Design review of a minibinder against a Bacillales PRD domain-containing protein

The target was a PRD domain-containing protein from Bacillales, possibly a single domain of it, with this sequence: MHMIEEIVREVAGPADENMSEYSECKRLMRMIESEMREKKIDIPRDRWLAICAHLLAFVRRMASGEKLPQVEAELFEEIHPEMLSLSSRVLFGEETCSQEDGTEVFLLAVHFEAIRANQGK

The starting design was an 85-residue minibinder: MSEELKKLILKKYEEALKRYGKNPSVTPQAMLREIAKEVKEDKEKLKRLFLIAAKIDPKNEEFKKEGEEVIEELEEEIELLEELQ

Here is the predicted structure of the unmutated complex.
């Protein structure tokens, strides 16, 4: 059973899914699952639903060229460096992202920070 | 206090015992109080992050929802700290 496929189906719905966007979202979720498993971090189902919805929106923004407002640099200090790095690796394949891509890295990393804070570390 | 908060605090307390179990100057009550403060500080940070994220990406209703949930959880943390005084 592939939990990621169930989560994406629940969020995207069968009638509204663009197949390429669906496949890309699953790829990103598999990267997150692999990285978190290596760190021995469990992701609750409700968090997976939120991450999935976020990643679908991200994929659509990349396809359309839509840009989100810049994030103030001090806000990155609020997030654990490992969570920022994980976000950058998942979204862009790099340990650090360009300043232009920082907002996307920040937003996904907020989800990861919520996971980290609830793990008792 | 919710079961989720109770579980988180107990987990942190068990970890603290491994680090400080040989130090007689640190009482169980003092450890619990410091852990509760730490949990509250983490929630305050998450509140700020979710509310900021909701402003940046208002189409993503999950950020606003998460921020509201953290606000409710913070009310439980404040009650816990008052009980531990």
């Amino acid at each position: 059973m592939h939990m990621i496929e169930e989560i994406v189906r629940e969020v995207a719905g069968p009638a509204d899914e663009n197949m390429s966007e669906y496949s890309e979202c699953k790829r990103l979720m598999r990267m997150i699952e692999s990285e978190m498993r290596e760190k021995k971090i469990d992701i609750p189902r409700d968090r997976w639903l939120a991450i999935c919805a976020h990643l679908l929106a991200f994929v659509r923004r990349m396809a359309s060229g839509e840009k989100l407002p810049q994030v103030e640099a001090e806000l990155f200090e609020e997030i654990h460096p490992e969570m920022l790095s994980l976000s950058s690796r998942v979204l862009f394949g790099e340990e650090t992202c360009s300043q232009e891509d920082g907002t996307e890295v920040f937003l996904l990393a907020v989800h990861f920070e919520a996971i980290r804070a609830n793990q008792g570390k | 206090m919710s079961e989720e908060l109770k579980k988180l605090i107990l987990k942190k307390y068990e970890e603290a015992l491994k680090r400080y179990g040989k130090n007689p100057s640190v009482t169980p009550q003092a450890m619990l109080r410091e852990i509760a403060k730490e949990v509250k500080e983490d929630k305050e940070k998450l509140k700020r992050l979710f509310l900021i994220a909701a402003k940046i990406d208002p189409k993503n209703e999950e950020f606003k929802k998460e921020g509201e949930e953290v606000i409710e959880e913070l009310e439980e943390e404040i009650e816990l700290l008052e009980e531990l005084q």

The site was mostly helical, with a hydrophobic patch (target Leu75, Ile79, Phe106, Leu107, Val110 and Ala114) bordered by polar residues, including Arg47, Glu78, Glu113 and Asn118. The starting design, which served as the first lead, met it mainly through helices 2 and 3. All structures were computer models, and the effects on binding were predicted from them, not measured.

The first mutant carried Leu8Glu in helix 1, where leucine grazed target Ala117 and Asn118. The edit rendered the binder less potent in the prediction. Glutamate rested against Asn118, but a charge may have suited this spot less well than a nonpolar side chain.

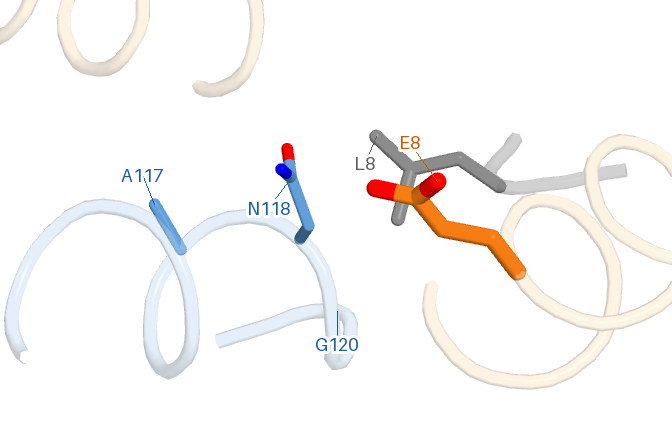
Leu8Glu near target Ala117, Asn118 and Gly120, with the old side chain gray, the new one orange and target residues blue. These views use one predicted model apiece and draw its polar contacts as dashes; the discussion ignores those that don't recur across predictions.

Lys45Tyr replaced a helix 2 lysine that lay against target Glu78 and formed a salt bridge with Glu113, near the like charge of Arg116. It greatly weakened predicted binding. No reliable pose emerged, perhaps because a large ring fitted poorly among these charges.

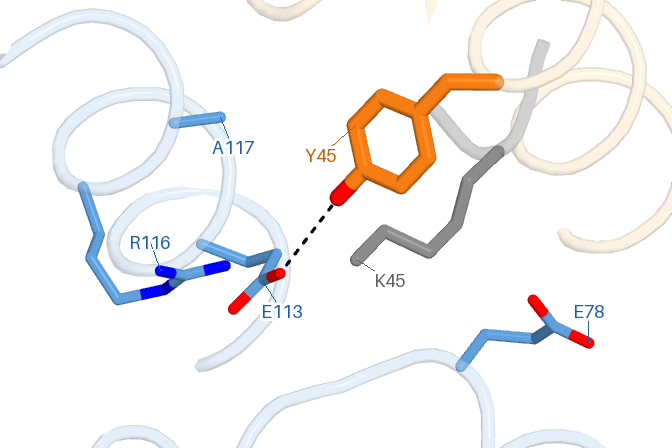
Lys45Tyr beside target Glu78, Glu113 and Arg116.

Asp42Arg reversed the charge of a helix 2 residue that only brushed target Ala117. The computed consequence for complex formation was negligible, and the edit was not kept. Arginine reached target Gly120, apparently too peripheral a contact to matter.

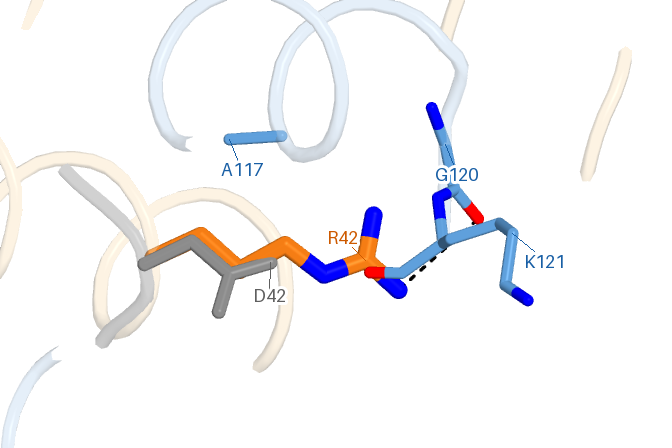
Asp42Arg with target Ala117, Gly120 and Lys121.

Lys45Trp again removed the lysine beside target Glu78 and Glu113. When it was introduced, the modelled complex was far weaker. The binder could not be placed with confidence, and bulk was a plausible cause, as with tyrosine.

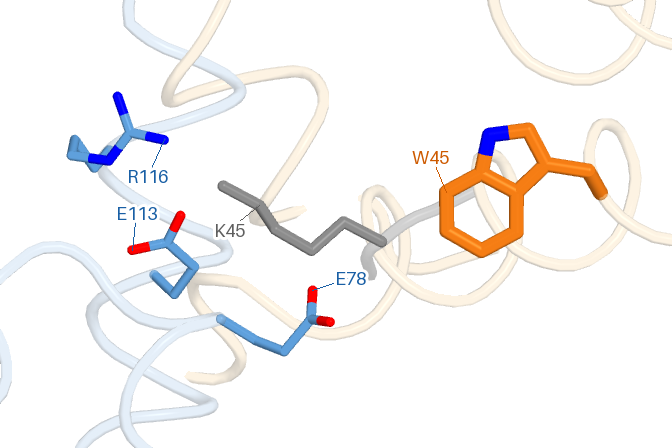
Lys45Trp beside target Glu78, Glu113 and Arg116.

Lys45Ala+Arg48Lys changed both that lysine and the helix 2 arginine paired with target Glu78. Together the edits made the binder's expected potency much lower, with no dependable pose. Disturbing both salt bridges may have been responsible, but neither edit was tested alone.

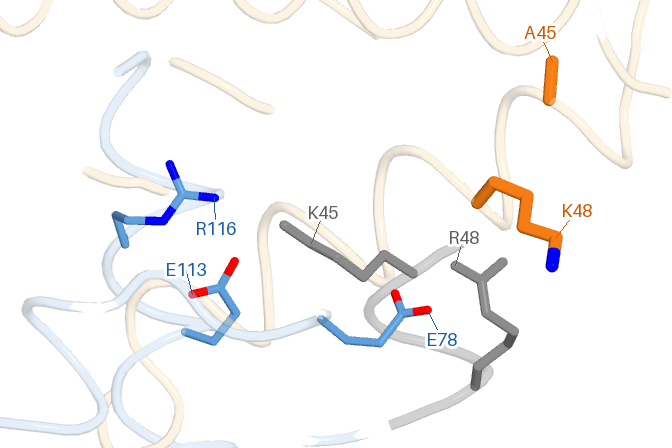
Lys45Ala+Arg48Lys with target Glu78, Glu113 and Arg116.

Lys12Ala shortened a helix 1 residue with no consistent target contact. It sharply weakened predicted binding and left the pose uncertain. The contacts did not explain this.

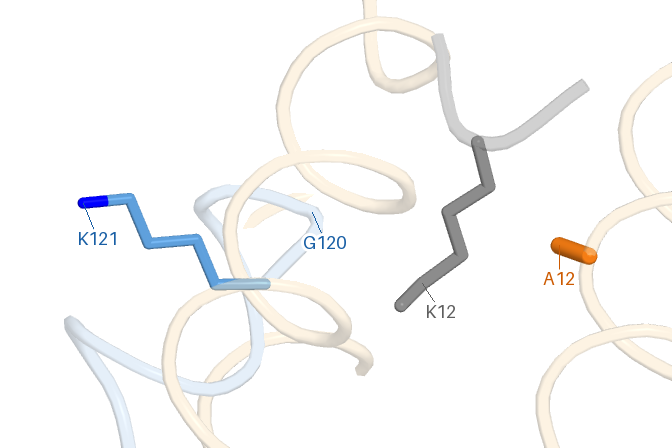
Lys12Ala with target Gly120 and Lys121.

Leu46Lys altered a helix 2 leucine seated on target Glu113 and Ala114. The consequence for complex formation was a large predicted loss. No convincing pose was found, probably because a partly buried position tolerated charge poorly.

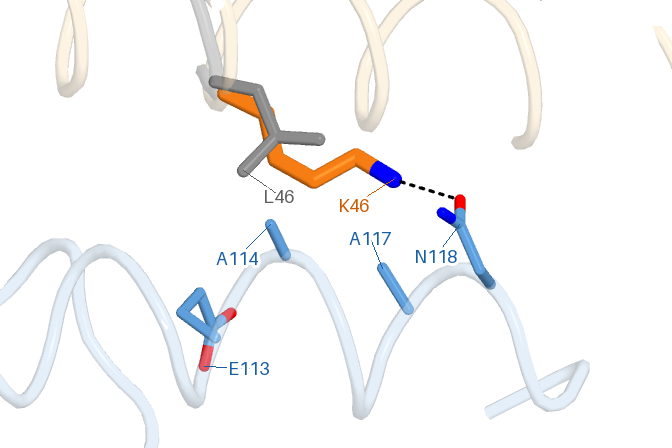
Leu46Lys near target Glu113, Ala114 and Ala117.

Leu46Ile+Glu66Phe changed the same leucine and a helix 3 glutamate that formed a salt bridge with target Arg47. With both introduced, the modelled complex was about as tight as before, and neither was kept. Isoleucine preserved the leucine's contacts, while phenylalanine lay against target Arg47, His111 and Ala114. Salt bridges appeared elsewhere, but binder Lys43 lost its hydrogen bond to target Asn118, so gains and losses may have cancelled.

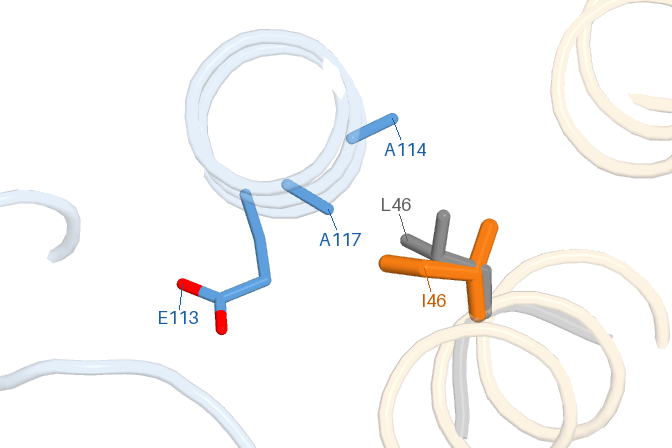
Leu46Ile beside target Glu113, Ala114 and Ala117.

Gln85Ala changed the binder's last residue, which had no lasting contact with the target. It rendered the binder less potent by prediction. Alanine made no such contact either, leaving the result unexplained.

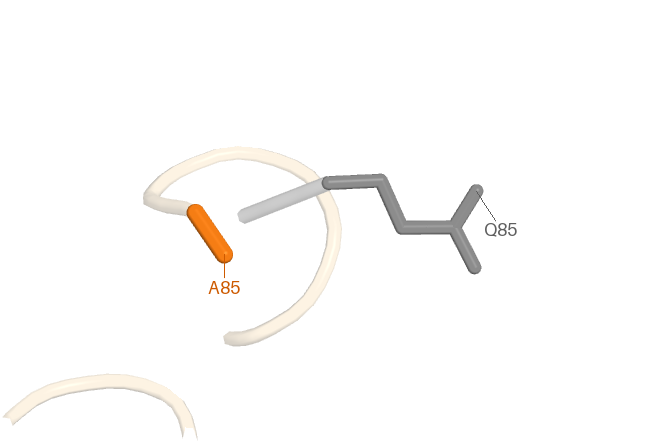
Gln85Ala, with no target residue close enough to draw.

Lys11Arg+Lys59Leu replaced a helix 1 lysine that skimmed target Gln119 and a loop lysine that skimmed target Glu66. The pair greatly weakened computed binding, and no trustworthy pose remained. Such light contacts explained little, and the two effects could not be separated.

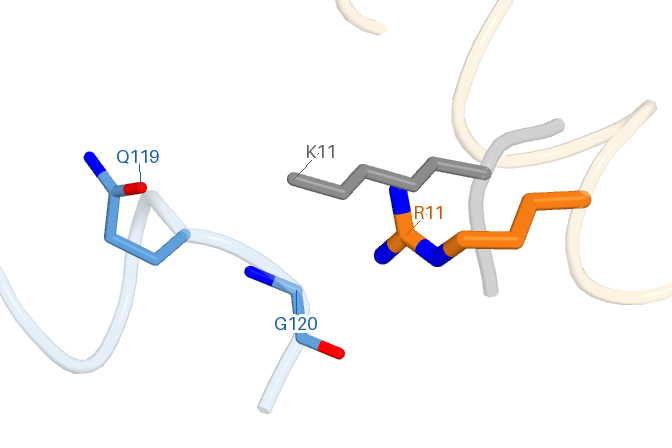
Lys11Arg near target Gln119 and Gly120.

Lys12Ile revisited the helix 1 lysine that lacked a stable target partner. The predicted consequence was a loss in complex formation. Isoleucine found no partner either, and the bond from binder Lys43 to target Asn118 disappeared. Taken with the alanine mutant, this suggested an indirect role for Lys12.

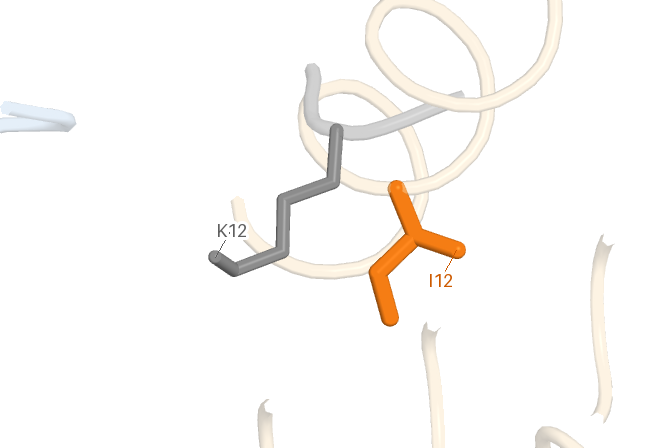
Lys12Ile, with no target residue within drawing range.

Lys45Arg retained the positive charge next to target Glu78 and Glu113. When it was introduced, the modelled complex was tighter, and this mutant became the current lead. Arginine kept the lysine's contacts and added a hydrogen bond to the backbone of Glu78. That bond likely outweighed the loss of one between binder Asn60 and target His54.

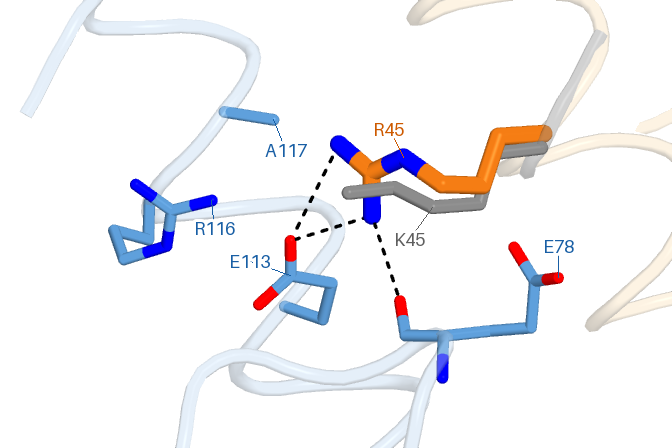
Lys45Arg beside target Glu78, Glu113 and Arg116.

Leu8Met+Ile56Tyr was made on that lead, where Leu8 rested on target Asn118 and Ile56, in helix 2, on target Phe106 and Leu107. The edits lowered the binder's expected potency and were dropped. Methionine stayed on Asn118, whereas tyrosine turned to target Pro69, Gln70, Val71 and Leu75. Leaving Phe106 and Leu107 may have been costly, although methionine could have contributed.

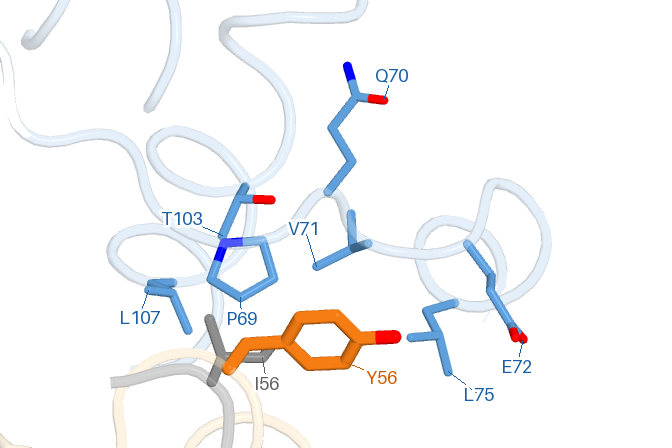
Ile56Tyr among target Pro69, Gln70, Val71, Leu75 and Leu107.

Phe50Tyr+Glu66Phe changed a helix 2 ring lying on target Val110 and Ala114, and the helix 3 glutamate, which now touched target Ala50. The pair strengthened predicted binding and joined Arg45 in the current lead. Tyrosine kept the ring's contacts and hydrogen-bonded to target Arg47, while Phe66 covered target Arg47, Ala50 and His111. Binder Asn60 regained its bond to target His54, although binder Lys59 lost a salt bridge to target Glu66. The hydroxyl and the broader packing may both have helped, but neither was isolated.

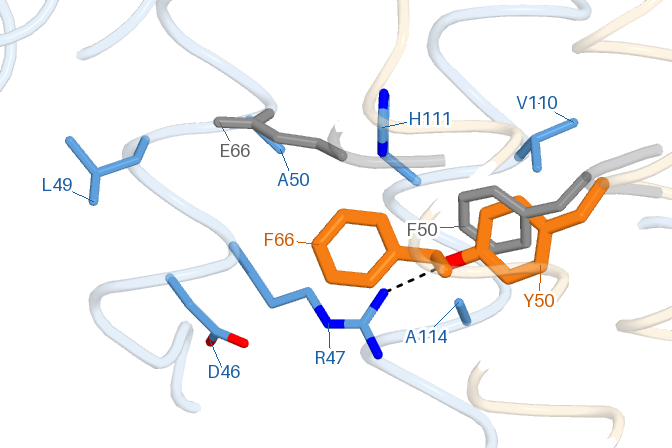
Phe50Tyr+Glu66Phe with target Arg47, Ala50, Val110, His111 and Ala114.

Glu77Ile replaced a helix 3 glutamate that made no regular target contact. The consequence for complex formation was a computed gain, and the edit entered the current lead. Isoleucine also stayed off the target, so the contacts offered no explanation.

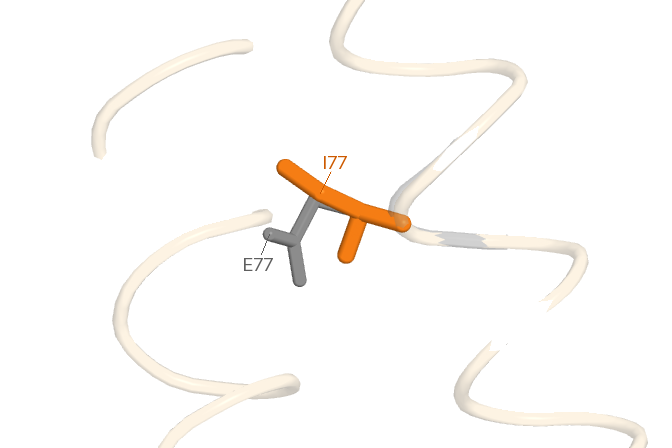
Glu77Ile, with no target residue near enough to show.

Lys43Asp reversed the charge of the helix 2 lysine that hydrogen-bonded to target Asn118. With aspartate introduced, the predicted complex was far weaker. The bond vanished, as did the packing of binder Glu4 on Asn118 and of binder Leu8 on target Asn118 and Gln119. Lysine, being long and a hydrogen-bond donor, probably helped hold this whole edge in place.

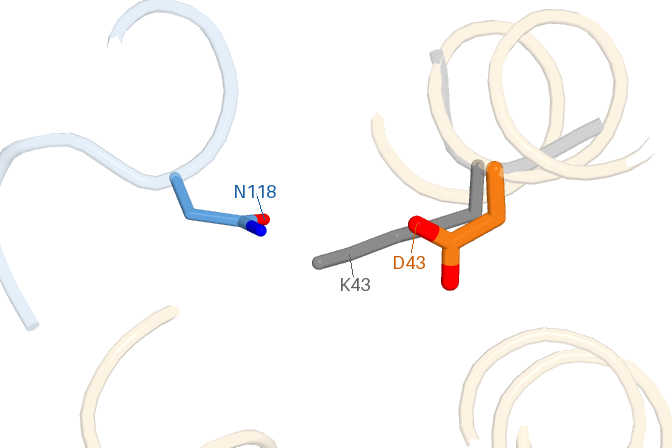
Lys43Asp near target Asn118.

Arg45His exchanged the arginine that engaged target Glu78 and Glu113. It left the binder's predicted potency about the same, so arginine stayed. Histidine lost the Glu113 salt bridge but avoided the like charge of target Arg116, and bonded to both the backbone and side chain of Glu78. The backbone bond shared by both residues may thus have mattered more than a full charge.

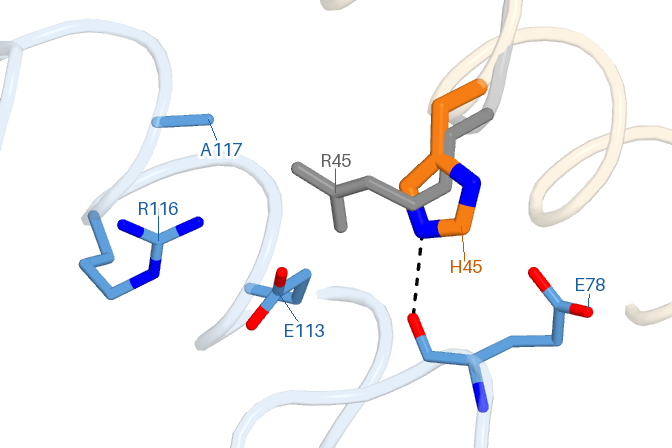
Arg45His beside target Glu78, Glu113 and Arg116.

Arg45Lys+Phe66Asn restored lysine beside target Glu78 and Glu113 and replaced the ring on target Arg47, Ala50 and His111. It greatly weakened modelled binding, leaving no credible pose. Giving up both the backbone bond and the aromatic packing was a likely cause, with the share of each unknown.

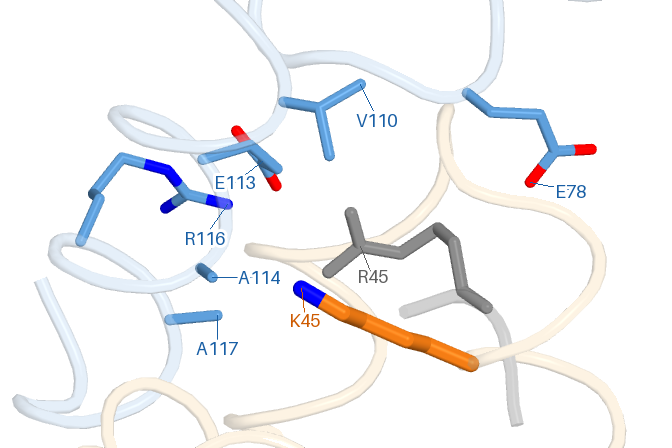
Arg45Lys with target Glu78, Glu113 and Arg116.

The best design carried Lys45Arg+Phe50Tyr+Glu66Phe+Glu77Ile. Its interface was confidently modelled, and it was predicted to bind far better than the start. Its sequence was: MSEELKKLILKKYEEALKRYGKNPSVTPQAMLREIAKEVKEDKERLKRLYLIAAKIDPKNEEFKKFGEEVIEELEEIIELLEELQ

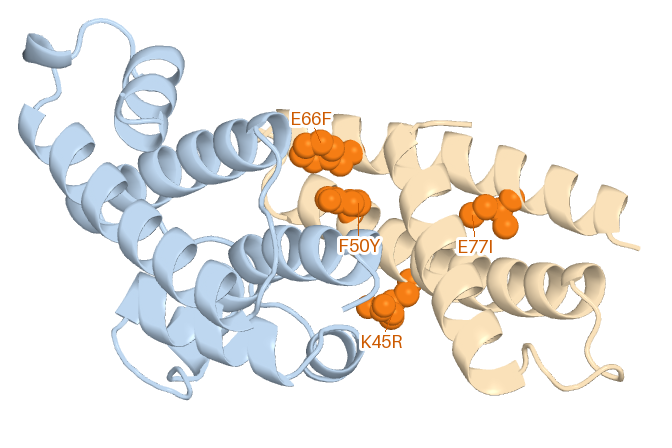
The final complex, with the target pale blue, the binder pale orange and side chains that differ from the start as orange spheres.

Overall, the predictions favored a binder that covered the target's hydrophobic patch with nonpolar side chains, here Leu46, Leu49, Ile52, Ile56 and Phe63, with the aromatic pair Tyr50 and Phe66 extending the interface toward target Arg47. At binder position 45 they favored a hydrogen-bond donor able to reach the backbone of target Glu78, either arginine or histidine, alongside binder Arg48. They also favored keeping binder Lys43 and a nonpolar Leu8 against target Asn118.

They disfavored tyrosine or tryptophan at binder position 45, lysine at 46, and acidic residues at 8 or 43. Away from the interface, they preferred Lys12, Ile77 and Gln85 to the alternatives tried, so a position without target contacts was not necessarily free to change.